Client: The target is the bacterial small ribosomal subunit protein bS6: MNCYETLFILKPTLTEEETAKQVELVKASVEQEGGEIAAIDTMGMRKLAYEIDGNARGYYTVIYHKSPAASIDEIERRLRYNEDALKFFTIKYSNKSEIAQFDKSVAACSAPKEEEPKQEATSSEEA

The starting design is a 65-residue minibinder: QPFMELFSPVDQRIIRLIIRNVIQNKRREDYDWLVEFMVTQSGRPKAEVEKAIEEMLAEYKRLLQ

Predicted complex (target, then binder):
Amino acid sequence: MNCYETLFILKPTLTEEETAKQVELVKASVEQEGGEIAAIDTMGMRKLAYEIDGNARGYYTVIYHKSPAASIDEIERRLRYNEDALKFFTIKYSNKSEIAQFDKSVAACSAPKEEEPKQEATSSEEA
Amino acid sequence: QPFMELFSPVDQRIIRLIIRNVIQNKRREDYDWLVEFMVTQSGRPKAEVEKAIEEMLAEYKRLLQ
């Protein structure tokens, strides 16, 4: 089991519900491949380096996970073929000081950010 | 590094993540993506961005030895 950080970027056209489902799919991929979710950090809507599939922005999410090295290729394959995922990067935390930094990052993510209340979207009024 | 101060704290985290990814996986596509990301977020010339990246790559590789 190694410590990993995976950044993935989702299409900005997804609804909040669709975005949450996509995050859950990535979590499930990690768990199905024998990994464990340590933390999730949403970074919000940000500009992309360049346009991808007509999108100039994307929804950036980081997952910190502890996973078998053999799982990473499959996790990334699923991201690569996911049409709602625009880009992704994975890094490994290898030495003792890096793993200590991983643990600190994980602890910082689990501090006080509870799920914000999701009110019904005003889309029912705007349709 | 003073160049990194041009970026928000969130963008700095993303840049550091991608630099480590480039070192570990050595994919030119990820390097090119990083260059364009930093150009887009900072508005600085590509050559200046590439120089800063090469300095960071060299420093990171030295620390790993």

Where does it sit?

Consultant: Mostly across the target's beta sheet. Binder helix 1 covers target L7, M43, Y60, F89 and I91, a largely hydrophobic surface bordered by the charged D41, R46 and E98. Helix 2 meets target K87 and the loop carrying A49 and Y50. However believable they seem, these structures and all the effects on binding are predicted, not measured.

Client: With that design as the baseline, what do the binder mutations V10F and N21R do?

Consultant: Computed binding goes down. In helix 1, F10 keeps valine's contacts with target M43 and R46 and adds Y60, while R21, like asparagine, touches target F89 and hydrogen-bonds to the T90 backbone. The cost may lie elsewhere: binder S8, D30 and W33 lose contact with target R46, F89 and I9, respectively.

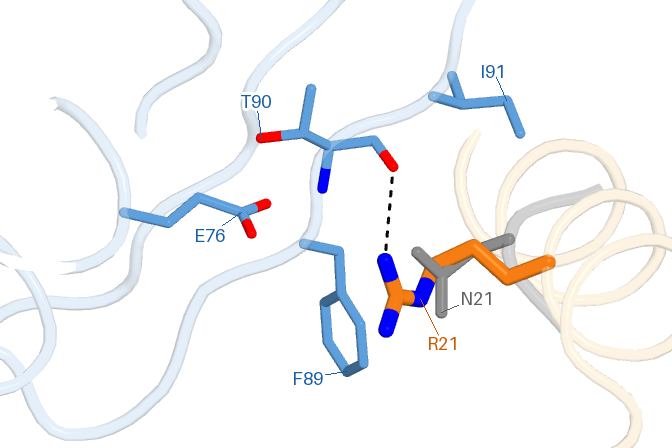
N21R near target E76, F89, T90 and I91, with the old side chain gray, the new one orange and target residues blue. The close-ups each come from a single predicted structure, whose polar contacts are dashed; some don't hold up in repeat predictions, and the text doesn't count them.

Client: What about N25R with W33F?

Consultant: The pair is predicted to be tolerated, without a gain, so the baseline stays. Binder N25 only grazes target T90, whereas R25 forms a salt bridge with E76. In helix 2, F33 keeps tryptophan's contacts with target A49, Y50, K87 and F89 but loses I9. The two effects could be small or could cancel.

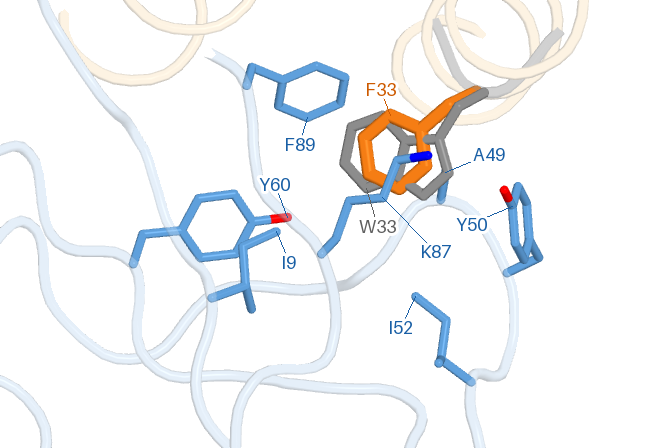
W33F among target I9, A49, Y50, K87 and F89.

Client: And W33M alone?

Consultant: That is computed to be unfavorable. Of tryptophan's target partners, methionine retains only K87. Binder N21, D30 and F37 also lose contacts, though I14 picks up target R46. A broad aromatic ring probably spans the gap between the target's loop and sheet better than a thin, flexible chain.

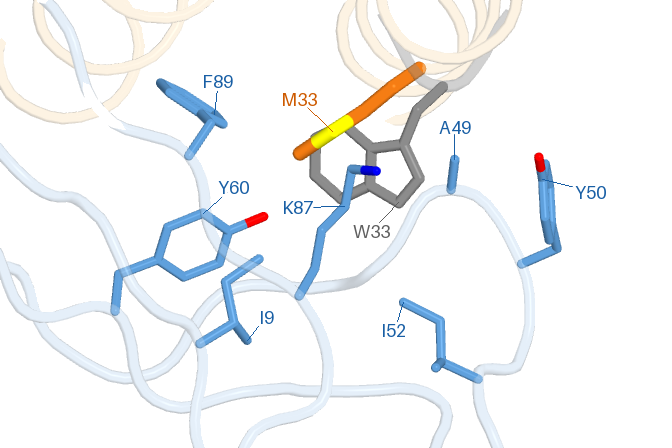
W33M with target I9, A49, Y50, K87 and F89 around it.

Client: What happens with R20A?

Consultant: Computed binding is essentially unchanged, and the mutation is not kept. In helix 1, R20 lies against target I91 and Y93 and pairs with E98, while alanine touches only I91. That salt bridge apparently brings little net benefit, as is common for charges near solvent.

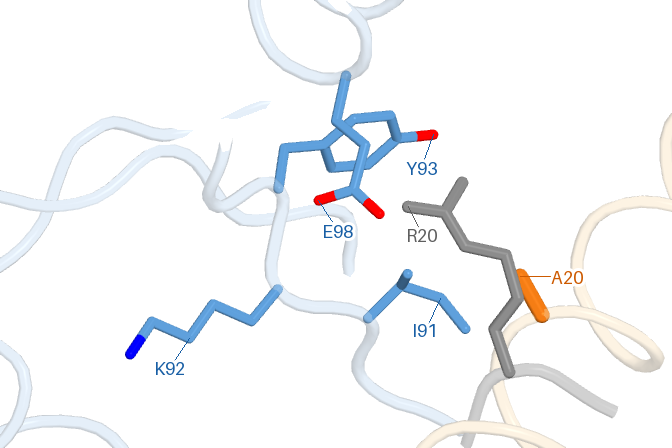
R20A beside target I91, K92, Y93 and E98.

Client: How do I14V and F37M fare?

Consultant: They are inferior by the score. In the baseline, binder I14 rests on target M43 and Y60, and binder F37 on target A49. The variant cannot be placed reliably, so its contacts are unknown. Shortening one side chain and removing the other's ring may loosen both helices' packing, but neither mutation can be singled out.

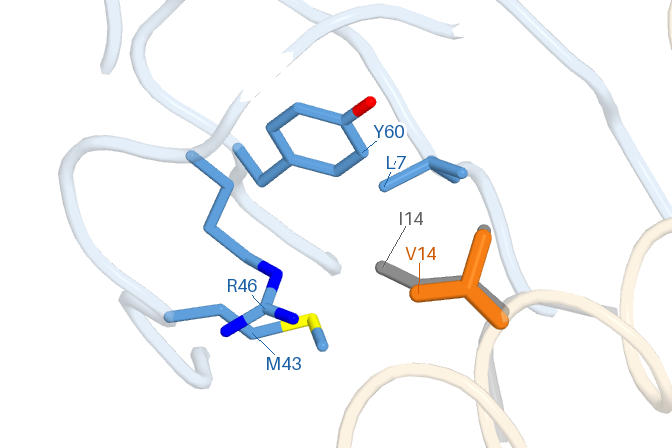
I14V near target L7, M43, R46 and Y60.

Client: Suppose the mutations are I14Y and Q24R.

Consultant: Computed binding goes down sharply, and no dependable bound structure emerges. Tyrosine may be too bulky where isoleucine meets target M43 and Y60. Arginine may disturb the fit of binder Q24, which touches target I91 and hydrogen-bonds to the K92 backbone. Both explanations are conjecture.

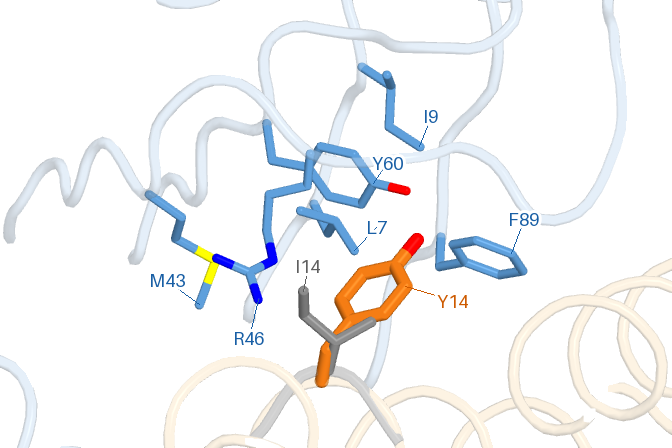
I14Y, with the variant overlaid on the earlier design's pose, near target L7, M43, R46 and Y60.

Client: What does R13K do together with W33F?

Consultant: The combination is predicted to be damaging. In helix 1, K13 preserves arginine's salt bridge to target D41 and contact with M43, but not its hydrogen bond to Y64. F33 keeps all of tryptophan's partners here, while binder S8 and F37 lose target R46 and A49, respectively. These scattered losses may add up.

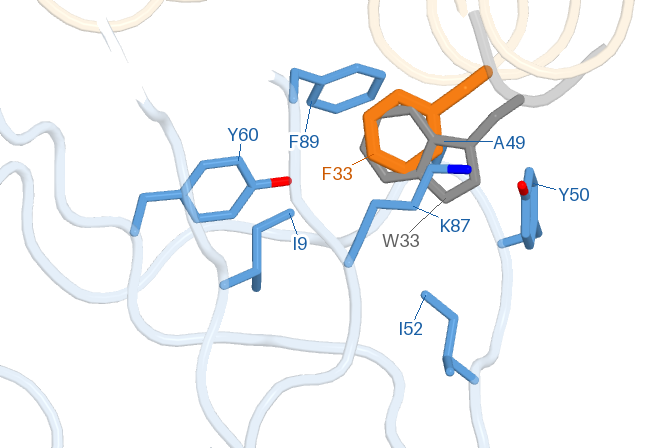
W33F facing target I9, A49, Y50, K87 and F89.

Client: And V10F paired with I18Y?

Consultant: That is level with the baseline by the score and is not carried forward. F10 again adds target Y60, and Y18 adds target K87 to isoleucine's contact with F89. However, binder S8 and D11 lose their polar links to target R46, and binder N21 its hydrogen bond to target T90, which may offset the extra packing.

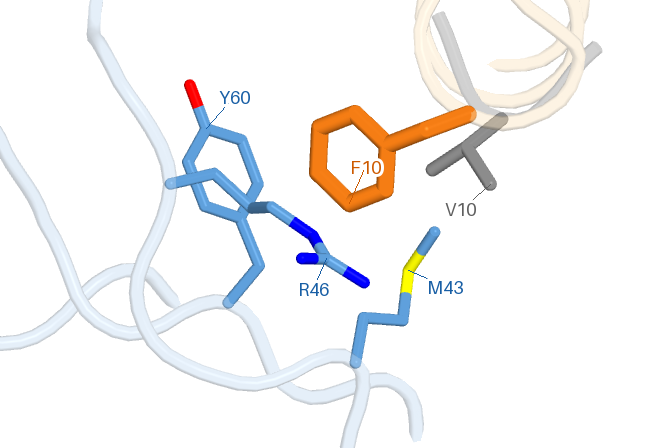
V10F beside target M43, R46 and Y60.

Client: How does R20W compare?

Consultant: It is computed to be unfavorable. Tryptophan lies against target I91 and E98, giving up arginine's salt bridge and its contact with Y93. Since alanine gives those up harmlessly, bulk is the likelier problem. The ring may nudge the helix, as neighboring binder N21 loses its hydrogen bond to target T90.

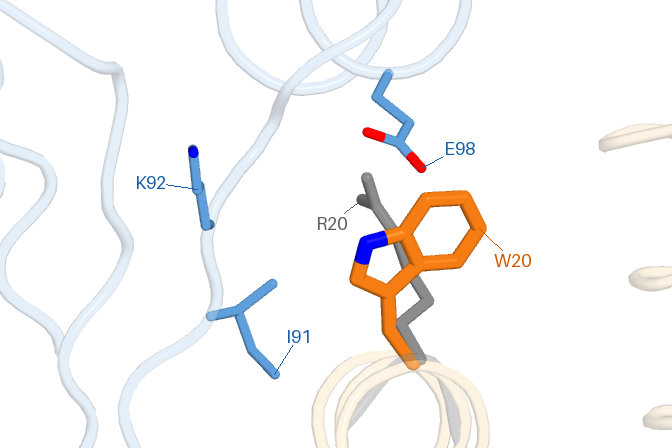
R20W near target I91, K92 and E98, with the old binder overlaid on the new pose.

Client: What about N25K by itself?

Consultant: Computed binding goes up, and this becomes the baseline. Where asparagine merely brushes target T90, lysine reaches from helix 1 to form a salt bridge with target E76. The charge pairing plausibly helps, although R25 makes the same bridge with no net gain alongside W33F, so it may not be the whole explanation.

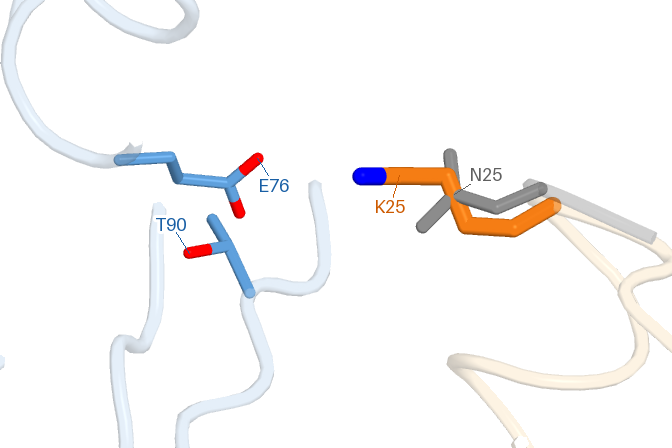
N25K with target E76 and T90.

Client: On that baseline, what do Q24Y and D30M give?

Consultant: They are far inferior by the score, with no trustworthy model of the complex. The mutations replace Q24, which hydrogen-bonds to the target's K92 backbone, and D30 in helix 2, which pairs with target K87 and touches F89. Losing those polar side chains could matter, but their shares cannot be separated.

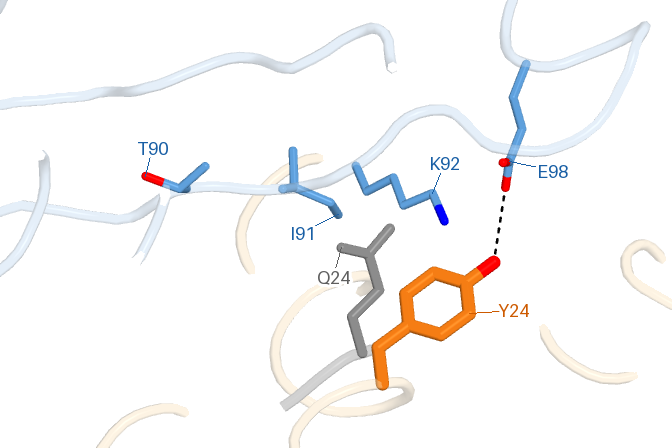
Q24Y near target T90, I91, K92 and E98.

Client: And V10Y with L17Y?

Consultant: These are predicted to be severely damaging, and the variant's placement is uncertain. Binder V10 normally covers target M43 and R46, and binder L17 sits over target E5, L7 and F89. Position 10 can accommodate a ring in earlier rounds, so crowding at 17 is a reasonable suspicion, though this round does not isolate it.

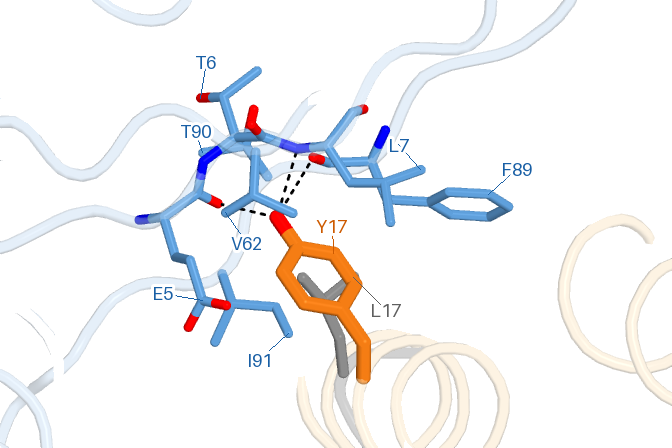
L17Y among target E5, L7, V62, F89 and I91.

Client: What comes of R13K with R20I?

Consultant: The pair is predicted to be advantageous, and both join the baseline. K13 keeps target D41 and M43 but loses Y64. I20 keeps target I91 while shedding arginine's links to Y93 and E98. Binder L17 now touches target I91 too, so closer hydrophobic packing there may outweigh the lost polar contacts. Neither mutation can take the credit alone.

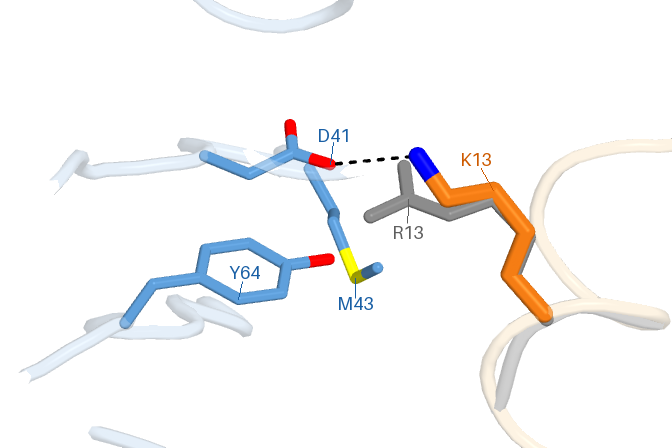
R13K beside target D41, M43 and Y64.

Client: How about E36Y and Q41E in helix 2?

Consultant: Computed binding goes down steeply. Y36 touches target A49 and Y50, just as glutamate does. Q41 hydrogen-bonds to the target's K47 backbone, whereas E41 hardly reaches that residue, perhaps because glutamate lacks the amide's donor group. Binder L17, F37 and T40 also lose packing, and a salt bridge gained between binder D30 and target K87 evidently does not compensate.

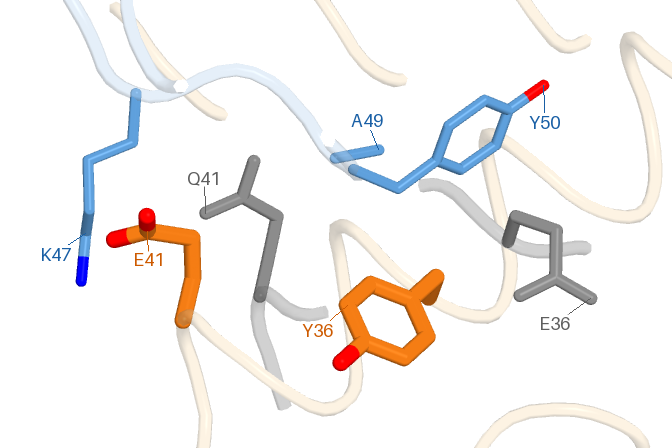
E36Y and Q41E by target K47, A49 and Y50.

Client: And E36Q alone?

Consultant: It is computed to be neutral, so E36 stays. Glutamine keeps the contacts with target A49 and Y50, suggesting that charge matters little there. Binder K25 loses its salt bridge to target E76 at no apparent cost.

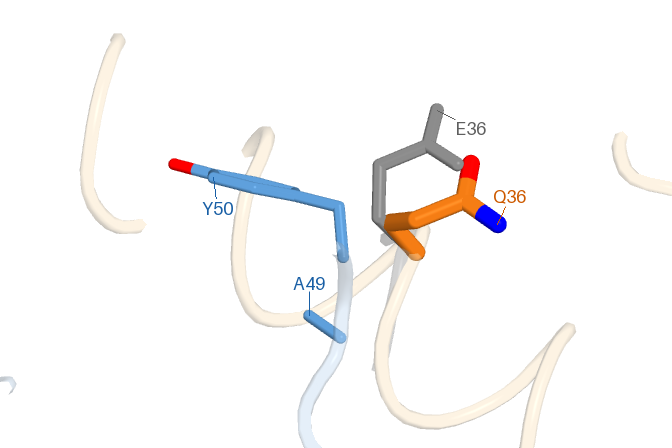
E36Q next to target A49 and Y50.

Client: What does I18L do?

Consultant: It is far superior by the score and enters the baseline. Both isomers rest on target F89. Elsewhere, binder N21 gains target I91 and the backbone of binder L64 hydrogen-bonds to target N95, while binder K25 and D30 lose target E76 and F89, respectively. Leucine branches farther from the backbone and suits helices better, so it may improve how helix 1 sits. The contacts alone do not explain so large an effect.

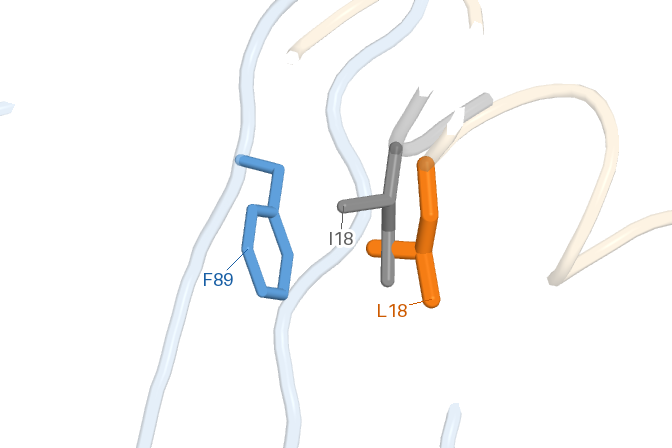
I18L against target F89.

Client: What about K13I with L17I?

Consultant: That is computed to be favorable, and both are carried forward. I13 gives up lysine's salt bridge to target D41 but stays on M43. I17 keeps target L7 and I91 and trades E5 and F89 for V62. Together they suggest that compact hydrophobic side chains suit this part of the sheet.

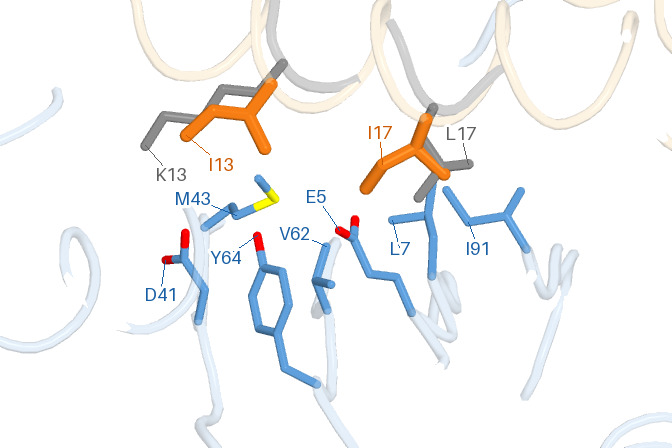
L17I and K13I near target L7, D41, M43, V62 and I91.

Client: And W33F by itself on this baseline?

Consultant: Computed binding holds about steady, and W33 remains. Phenylalanine loses target I9 but still reaches A49, Y50, K87 and F89. Set beside the methionine result, this suggests that an aromatic ring matters more than tryptophan's full size.

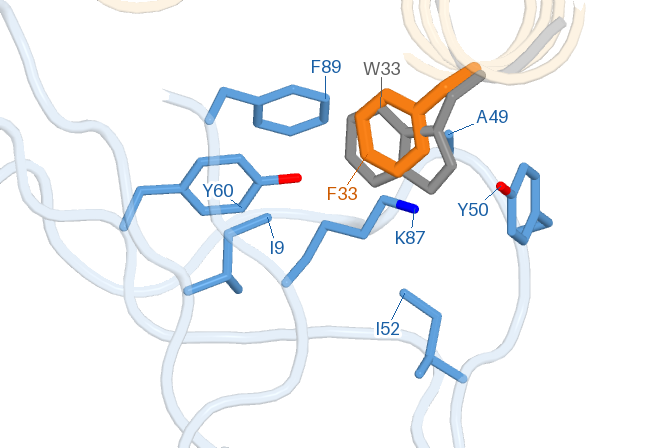
W33F surrounded by target I9, A49, Y50, K87 and F89.

Client: Which design ranks highest overall?

Consultant: The one carrying R13I, L17I, I18L, R20I and N25K, which is far superior to the start by the score and has a confidently predicted interface: QPFMELFSPVDQIIIRILIINVIQKKRREDYDWLVEFMVTQSGRPKAEVEKAIEEMLAEYKRLLQ

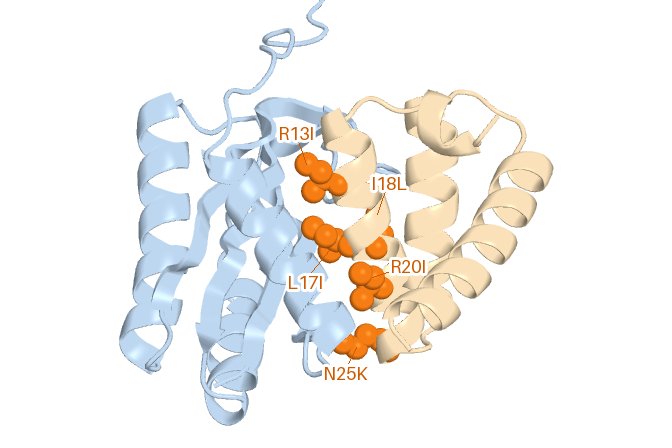
The whole final complex, with the target pale blue, the binder pale orange and side chains that differ from the start as orange spheres.

Client: So what does this target want from a binder?

Consultant: The predictions favor a helix with medium-sized aliphatic side chains facing the sheet: I13 and I14 over target M43, I17 over target L7, V62 and I91, L18 on target F89, and I20 on target I91 and Y93. Leucine at 18 has the strongest support from a single mutation. Lysine at 25 is also favored on its own, though it ends up hydrogen-bonded to the target's T90 backbone instead of paired with E76. On helix 2, an aromatic residue at 33 is preferred between the target's loop and sheet.

Around that core, the top design keeps polar anchors: binder S8 and D11 on target R46, and binder Q24, T40 and Q41 on the backbones of target K92, A49 and K47, respectively. Salt bridges from binder positions 13 and 20 appear dispensable.

The predictions disfavor tryptophan at 20 and methionine at 33. On the weaker evidence of paired mutations, they also argue against tyrosine at 14 or 17, trimming I14 and F37 together, and replacing the glutamines at 24 and 41.